A minibinder for the NTF2-related export protein-like target of Teleopsis dalmanni

A tyrosine on a β-strand, offering both an aromatic ring and a hydroxyl group, is the most distinctive residue of the site considered here. It belongs to an NTF2-related export protein-like sequence from Teleopsis dalmanni, and it shares a surface built largely of strands with methionines, valines and assorted polar and charged side chains. The binder is a helical miniprotein of 63 residues.

Target sequence: MDPALKEQMSHQIADSFTKSYYGAMDKSREKVIDFYMDGFMIDWNEEYFRERETAQDFLLHKTPESEHEITSIMPVVKTTEKVKGITSMSVNAMGNVHYKGLGVKVFYQDFHLVKMGNDWKIYSTILRD

Starting binder: MEFTKEDINIIRVAIFRFLFDKYGSLSEETAKKINDPEWAKKYFEEHPEEVQKYIDKYLEYLQ

Predicted complex (target, then binder):
Amino acid sequence: MDPALKEQMSHQIADSFTKSYYGAMDKSREKVIDFYMDGFMIDWNEEYFRERETAQDFLLHKTPESEHEITSIMPVVKTTEKVKGITSMSVNAMGNVHYKGLGVKVFYQDFHLVKMGNDWKIYSTILRD
Amino acid sequence: MEFTKEDINIIRVAIFRFLFDKYGSLSEETAKKINDPEWAKKYFEEHPEEVQKYIDKYLEYLQ
């Protein structure tokens, strides 16, 4: 694959994923768990979730309403993905999140994404805010 | 020596994680500085051991 095309594709994937993910976080929180593949891990400010039911409860009931403003998106694709195209990648997002009742925080979030069929699913994520 | 675009991105993530671990949160001013490649390069040059430790941690995570 042409290196320039690979870079362009990785940025397109990262942009589309983050728009969809944070759109769901902000406007359709009940759908966020669907971004996660089986066997996922969430590290949310050093609190860990590996089970769908507890992660869903945390996202819906223990995380305030939010509005994310993403200021930087950084995809990283390993060179070993050259032969089969892009099947996994890291995406780092940074920006500001406005939590209802808490104000604005600077955040970063790292996603390890795996392509499953036509979808990109989260294998693991680390959030700090 | 020049850093690739990918190298700069890894350095910025490392600096963010290091400073977040150290202070518990980051200001918007600091976050804007980290997003500036020239600032990030300078910070790495001035704090090579601490930032390198976080680069190594991030590269292990990407494995």

Every structure described, and every gain, loss or tie in binding, is computed rather than measured. Each variant is made from the incumbent, the best design up to that point.

1. The first variant is E6G+E28S, which removes glutamates from helices 1 and 2 of the binder. Neither has assignable contacts, because the starting design cannot be placed reliably on the target. Here the pair is predicted to keep binding about steady. The variant's position is equally uncertain, so there are no contacts to interpret, and the starting design remains the incumbent.

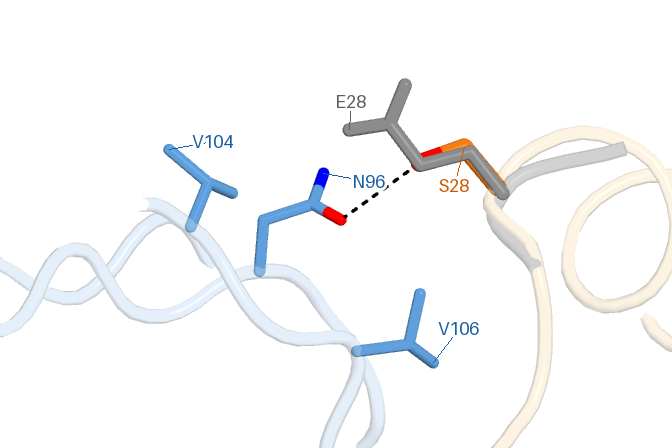
E28S is shown with target Asn96, Val104 and Val106, the old side chain in gray, the new one in orange and the target residues in blue. The close-ups each come from a single predicted structure, whose polar contacts are dashed; the text goes by what most predictions agree on, which may be fewer bonds.

2. R17N+L26H replaces an arginine in helix 1 and a leucine in the following loop, again with no known partners. The substitutions render the modelled binder less sticky toward the target. No dependable arrangement emerges to explain the decline, and both are dropped.

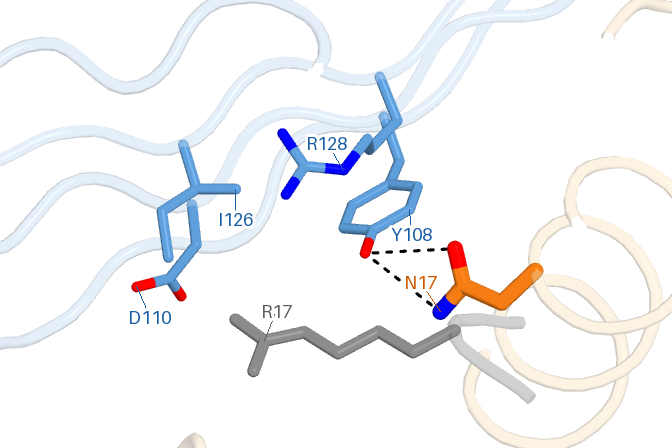
R17N is shown with target Tyr108, Asp110, Ile126 and Arg128.

3. E6N+Y61R exchanges an acid for an amide in helix 1 and a tyrosine for an arginine in helix 4, where the old contacts are likewise undefined. Predicted binding with this pair improves, and the variant becomes the incumbent. The binder now has a definite position. Its Asn6 rests against target Val76 and hydrogen-bonds to the backbone of Val77. Its Arg61 forms a salt bridge with target Asp110, hydrogen-bonds to the side chain and backbone of Ser124, and lies against Ile126. Polar anchors on separate helices plausibly fix the orientation, although their contributions cannot be separated.

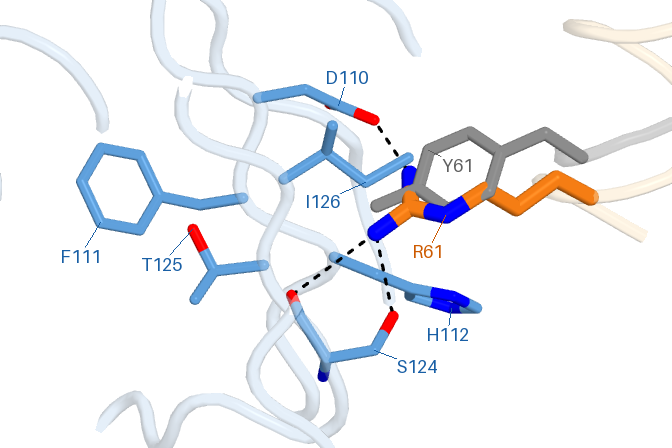
Y61R is shown with target Asp110, His112, Ser124 and Ile126.

4. N9F+R61K alters binder Asn9, which touches target Met74 from helix 1 and hydrogen-bonds to the backbone of Pro75, and binder Arg61, the partner of target Asp110, Ser124 and Ile126. The binder bearing both is predicted to underperform the incumbent by a wide margin, and it no longer settles into a reliable position. Phenylalanine cannot supply the amide's hydrogen bond, and lysine lacks arginine's broad array of donors, so either substitution could be responsible.

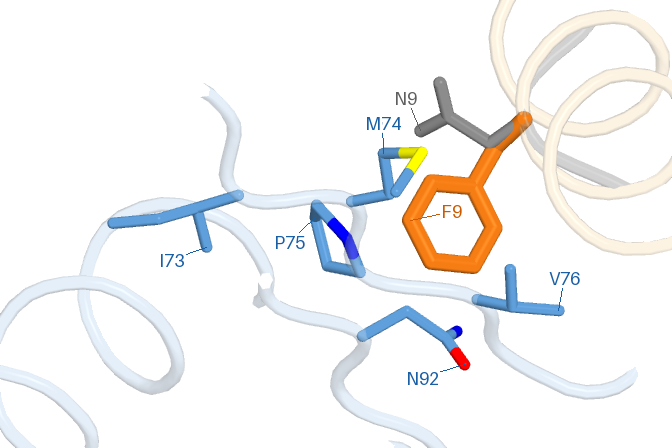
N9F is shown with target Met74, Pro75, Val76 and Asn92, the variant laid onto the earlier design's pose.

5. L26I changes a loop leucine that only grazes target Val106. After this substitution, the binder is expected to hold the target more tightly than the incumbent does, and Ile26 is carried forward. It packs against Val106, as binder Ala31 now does too, while binder Gln63 loses a backbone hydrogen bond to target Lys78. Moving the side-chain branch nearer the backbone apparently gives a closer nonpolar fit at the same volume.

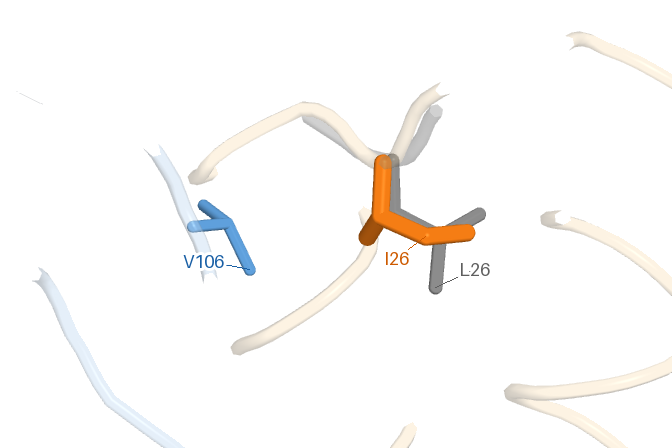
L26I is shown with target Val106.

6. N9H+R12Y puts rings at two helix 1 positions that contact target Met74. Binder Asn9 also hydrogen-bonds to the target's Pro75 backbone, and binder Arg12 to target Ser72. Here the substitutions sharply lower predicted binding. His9 hydrogen-bonds to target Ser72 and Asn92, and Tyr12 lies on target Thr71, Ser72 and Met94. The binder shifts, losing the bond from its Asn6 to target Val77 and the contact of its Ile10 with target Val76. The rings seem to gain contacts by displacing the helix from a better position.

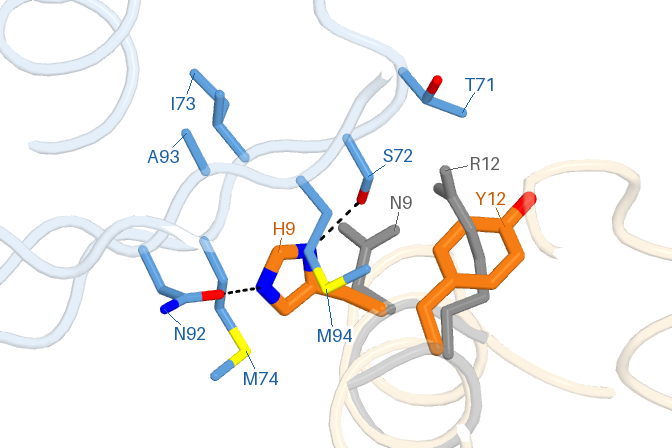
N9H+R12Y is shown with target Ser72, Met74, Asn92 and Met94, the old binder laid onto the new pose.

7. K5P+R61K replaces binder Lys5, salt-bridged from helix 1 to target Glu7, along with the arginine that engages target Asp110, Ser124 and Ile126. In the prediction, this renders the binder far less sticky. Pro5 still touches Glu7 but cannot pair with its charge, and Lys61 keeps only the Ile126 contact. Lost polar interactions are a likely cause, and proline may also disturb the helix.

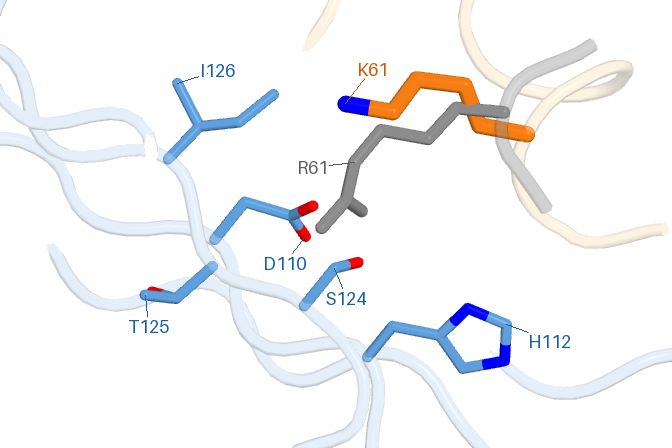
R61K is shown with target Asp110, His112, Ser124 and Ile126.

8. Q63N shortens the binder's terminal residue, which brushes target Lys78. Computed binding with Q63N holds, and the incumbent stays. Asn63 makes similarly faint contact, and binder Leu62 loses its backbone hydrogen bond to Lys78, suggesting that this fringe contributes little.

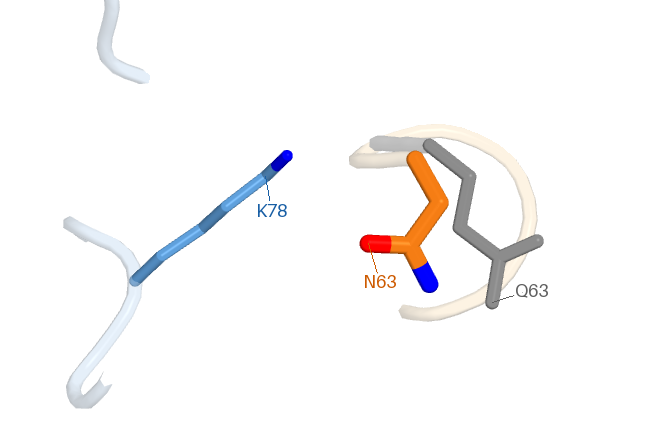
Q63N is shown with target Lys78.

9. N6E+I26D+N35Q+R61F changes the binder's partners for target Val76 and Val77 (position 6), Val106 (position 26), and Asp110, Ser124 and Ile126 (position 61). It also lengthens binder Asn35 in helix 2, which skims target Thr71, Ser72 and Met94. The binder bearing this set is predicted to fall far short of the incumbent. Glu6 touches target Val76 and Lys78 without the former backbone bond, and Asp26 has no lasting contact. Gln35 hydrogen-bonds to target Ser72, while Phe61 covers the arginine's site without its polar bonds. Binder Arg17 now pairs with target Asp110, which apparently does not offset the losses. No single substitution can be blamed.

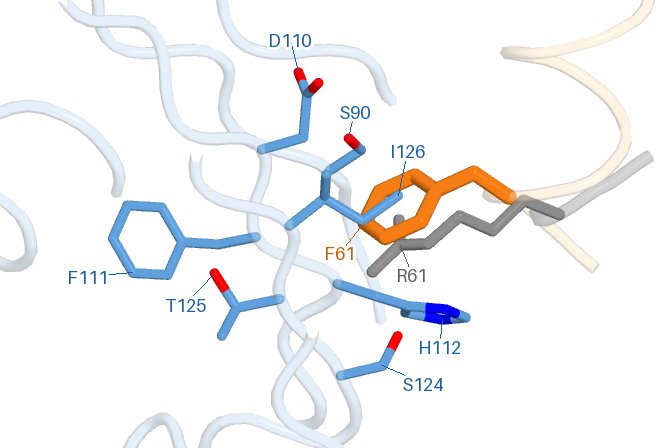
R61F is shown with target Asp110, Phe111, His112, Ser124 and Ile126.

10. F20R+N35Y replaces binder Phe20, which lies against target Arg128 and Asp129 from helix 1, and the lightly engaged Asn35. After these substitutions, the modelled binder holds on more loosely than the incumbent does. Arg20 hydrogen-bonds to target Asn45 and the Asp129 backbone but brings its positive charge close to Arg128. Tyr35 meets target Thr71 and Met94 and bonds to the Gly95 backbone. Meanwhile binder Asn6 and Asn9 lose their bonds to the target backbone. Repulsion and a loosened helix 1 may both contribute.

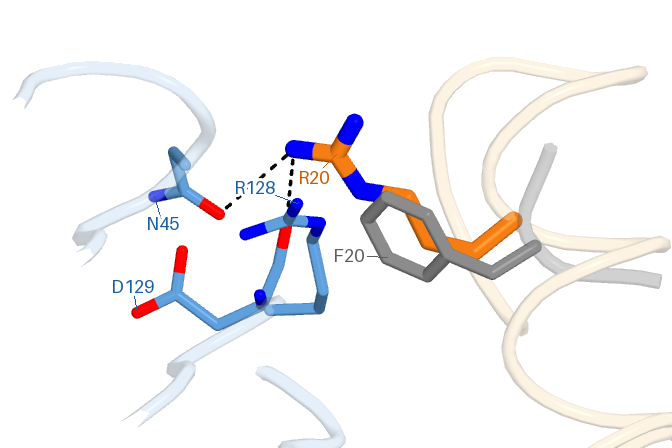
F20R is shown with target Asn45, Arg128 and Asp129.

11. N35L alone makes a nonpolar residue of the amide that skims target Thr71, Ser72 and Met94. Here the substitution greatly lowers predicted binding. Leu35 presses against Ser72 and Met94, but binder Val13 parts from target Met74, and binder Ala31 from target Val106. Closer packing at this position seems to come at the expense of the fit elsewhere.

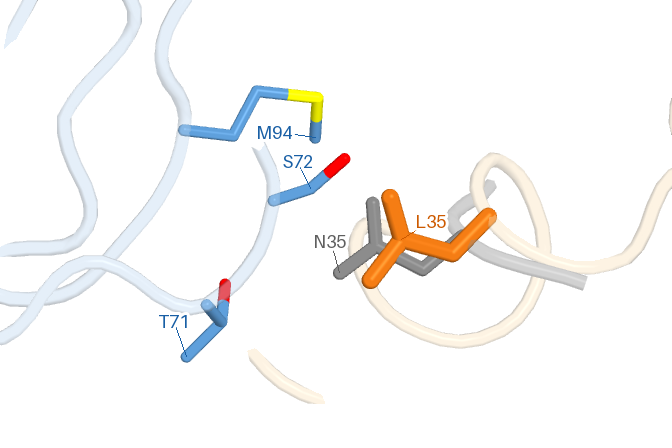
N35L is shown with target Thr71, Ser72 and Met94.

12. K5Q+V13A+R17L+S27D alters helix 1 and the loop beyond it. In the incumbent, Lys5 pairs with target Glu7, Val13 touches target Met74, Asn92 and Tyr108, and Ser27 grazes target Val106. Binder Arg17 lies on Tyr108, close to the like charge of target Arg128. Predicted binding with this set improves, and all four substitutions are carried forward. Ala13 and Leu17 both contact Tyr108, whereas Gln5 and Asp27 scarcely reach the target. Relief of repulsion and a smaller side chain against the tyrosine may outweigh the lost salt bridge, but neither effect is isolated.

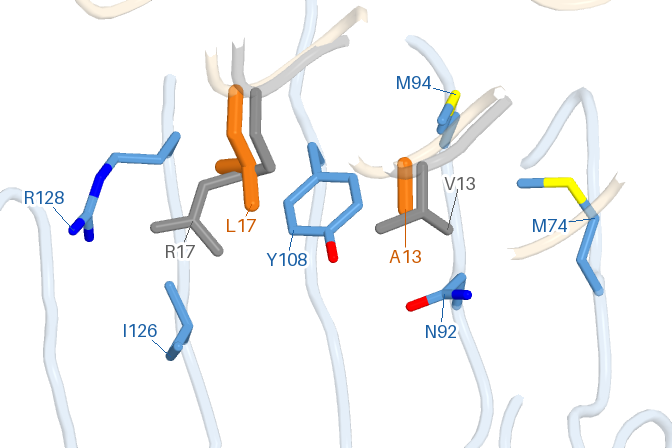
V13A+R17L is shown with target Met74, Asn92, Tyr108 and Arg128.

13. N6E+R61Y restores two starting residues. Binder Asn6 holds target Val76 and the Val77 backbone, and Arg61, in this incumbent, touches target Ile126 and makes a backbone hydrogen bond with His112. Computed binding with the reversal worsens markedly. Glu6 touches both valines but lacks the hydrogen bond. Tyr61 bonds to target Asp110 and Ser124 yet carries no charge, and binder Tyr58 loses its bond to target Ser90. The result supports the Asn6 and Arg61 combination without showing which matters more.

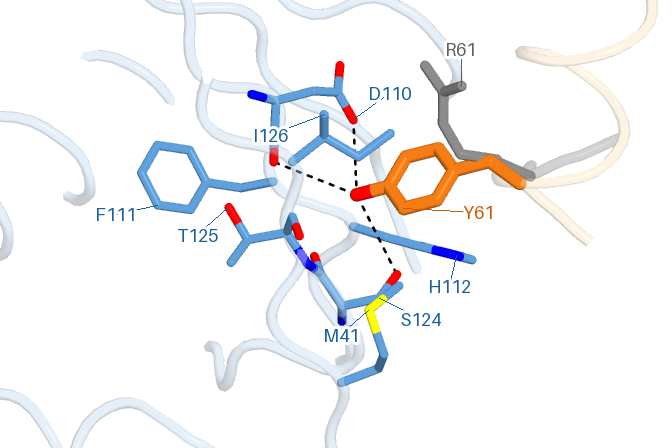
R61Y is shown with target Asp110, His112, Ser124 and Ile126.

14. N35V+L62I introduces β-branched residues at binder Asn35, near target Thr71, Ser72 and Met94, and at binder Leu62 in helix 4, which makes a backbone hydrogen bond with target Lys78. The binder bearing them is predicted to perform far below the incumbent. Ile62 keeps that bond, Val35 just reaches Met94, and binder Ile34 loses contact with the methionine. These modest changes explain little, though β-branching may suit the helices poorly.

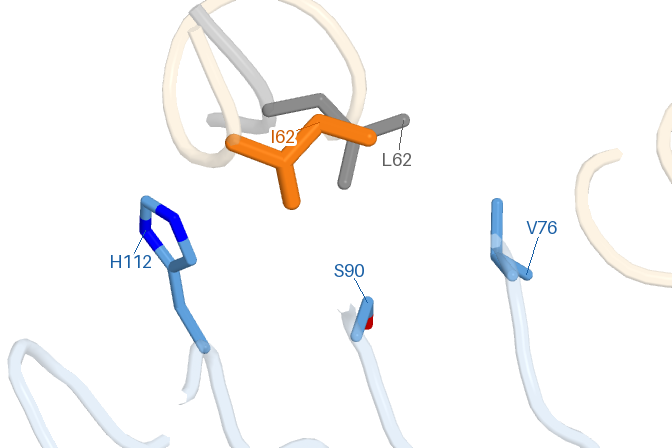
L62I is shown with target Val76, Ser90 and His112.

15. A13Q enlarges the helix 1 alanine that sits against target Tyr108. After this substitution, the binder is expected to hold on much more loosely than the incumbent does. Gln13 touches target Asn92 and Tyr108 and even hydrogen-bonds to the tyrosine. Since alanine and valine are both accommodated here, the longer polar side chain probably costs more in crowding or lost hydration than its bond returns.

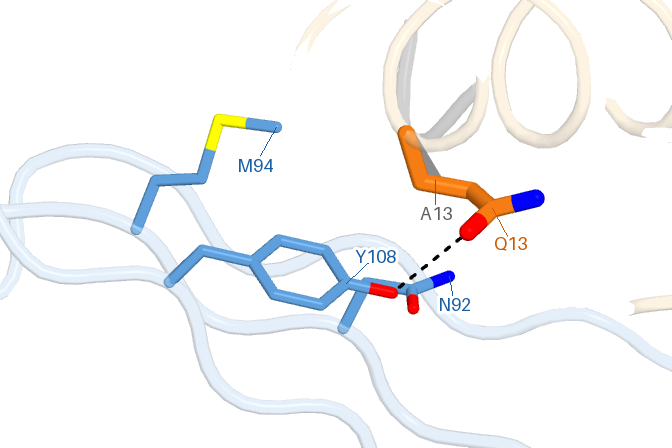
A13Q is shown with target Asn92, Met94 and Tyr108.

16. A31V+N35W enlarges two helix 2 residues: Ala31, which contacts target Val106, and Asn35, at the edge of target Thr71, Ser72 and Met94. Here the pair severely lowers predicted binding, and the binder can no longer be placed with confidence. This face of the helix may have little room for added bulk.

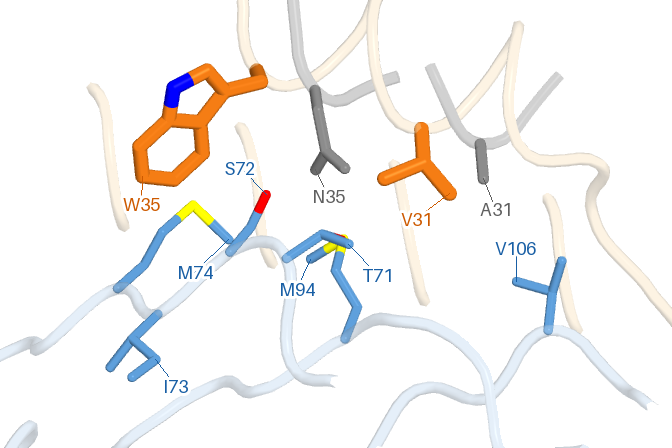
A31V+N35W is shown with target Thr71, Ser72, Met94 and Val106.

17. D7E+R12I changes two helix 1 residues: Asp7, which has no persistent target contact, and Arg12, which rests on target Met74. The pair renders the modelled binder stickier and is retained. Binder Glu7 still finds no steady partner, while Ile12 keeps the methionine contact. Binder Phe20 gains target Val106, Phe107 and Tyr108, although other contacts lapse, including that of binder Phe16 with Val106. Isoleucine is plausibly the better neighbor for a nonpolar methionine, but it is not tested alone.

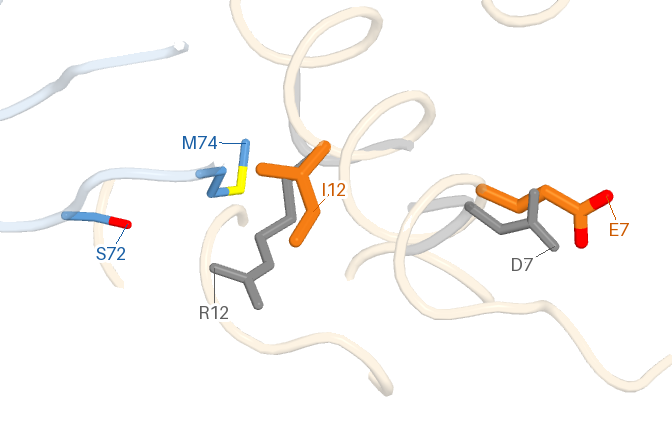
D7E+R12I is shown with target Ser72 and Met74.

The best design is variant 17, which is predicted to bind far better than the starting design and has a confidently modelled interface. It carries K5Q+E6N+D7E+R12I+V13A+R17L+L26I+S27D+Y61R.

Final binder: MEFTQNEINIIIAAIFLFLFDKYGSIDEETAKKINDPEWAKKYFEEHPEEVQKYIDKYLERLQ

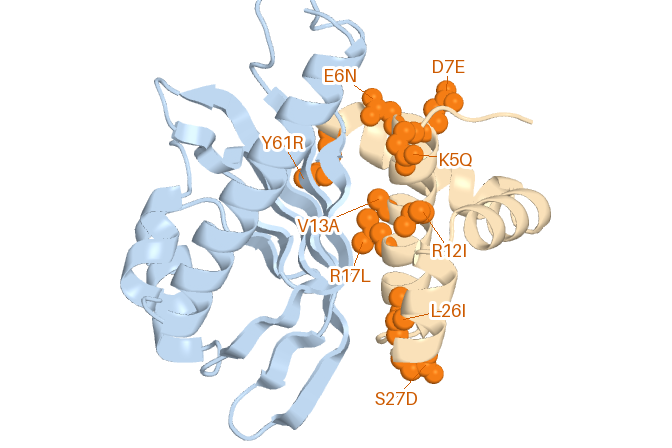
The whole final complex is shown with the target in pale blue, the binder in pale orange and the side chains that differ from the start as orange spheres.

Against this target, the predictions favor a largely nonpolar helix face with polar anchors around it. On helix 1, binder Ile10 meets target Val76, Ile12 meets target Met74, and Phe16 meets target Met94 and Tyr108. Binder position 13, also against that tyrosine, is best kept small and nonpolar. Binder Phe20 spans target Val106 through Tyr108 as well as Arg128 and Asp129, and at loop position 26 isoleucine is preferred to leucine against Val106. Near target Arg128, the favored design places neutral Leu17 and salt-bridging Asp21, although the latter also lies close to the like charge of target Glu46.

The favored anchors are binder Asn6 and Asn9, whose amides bond to the target backbone at Val77 and Pro75, and binder Arg61, which supplies charge and hydrogen bonding to target Asp110 and Ser124. Binder Tyr58 adds bonds to target Ser90 and Asn92. Binder Asn35, which finally bonds to target Ser72 and touches Met94, is best left in place, since every variant replacing it has weaker predicted binding. The clearest substitutions to avoid are glutamine at binder position 13 and leucine at 35, each tested alone. Combined variants also argue against rings at 9, glutamate at 6, positive charge at 20, polar residues at 26 and the loss of Arg61, even where the replacement makes new contacts of its own.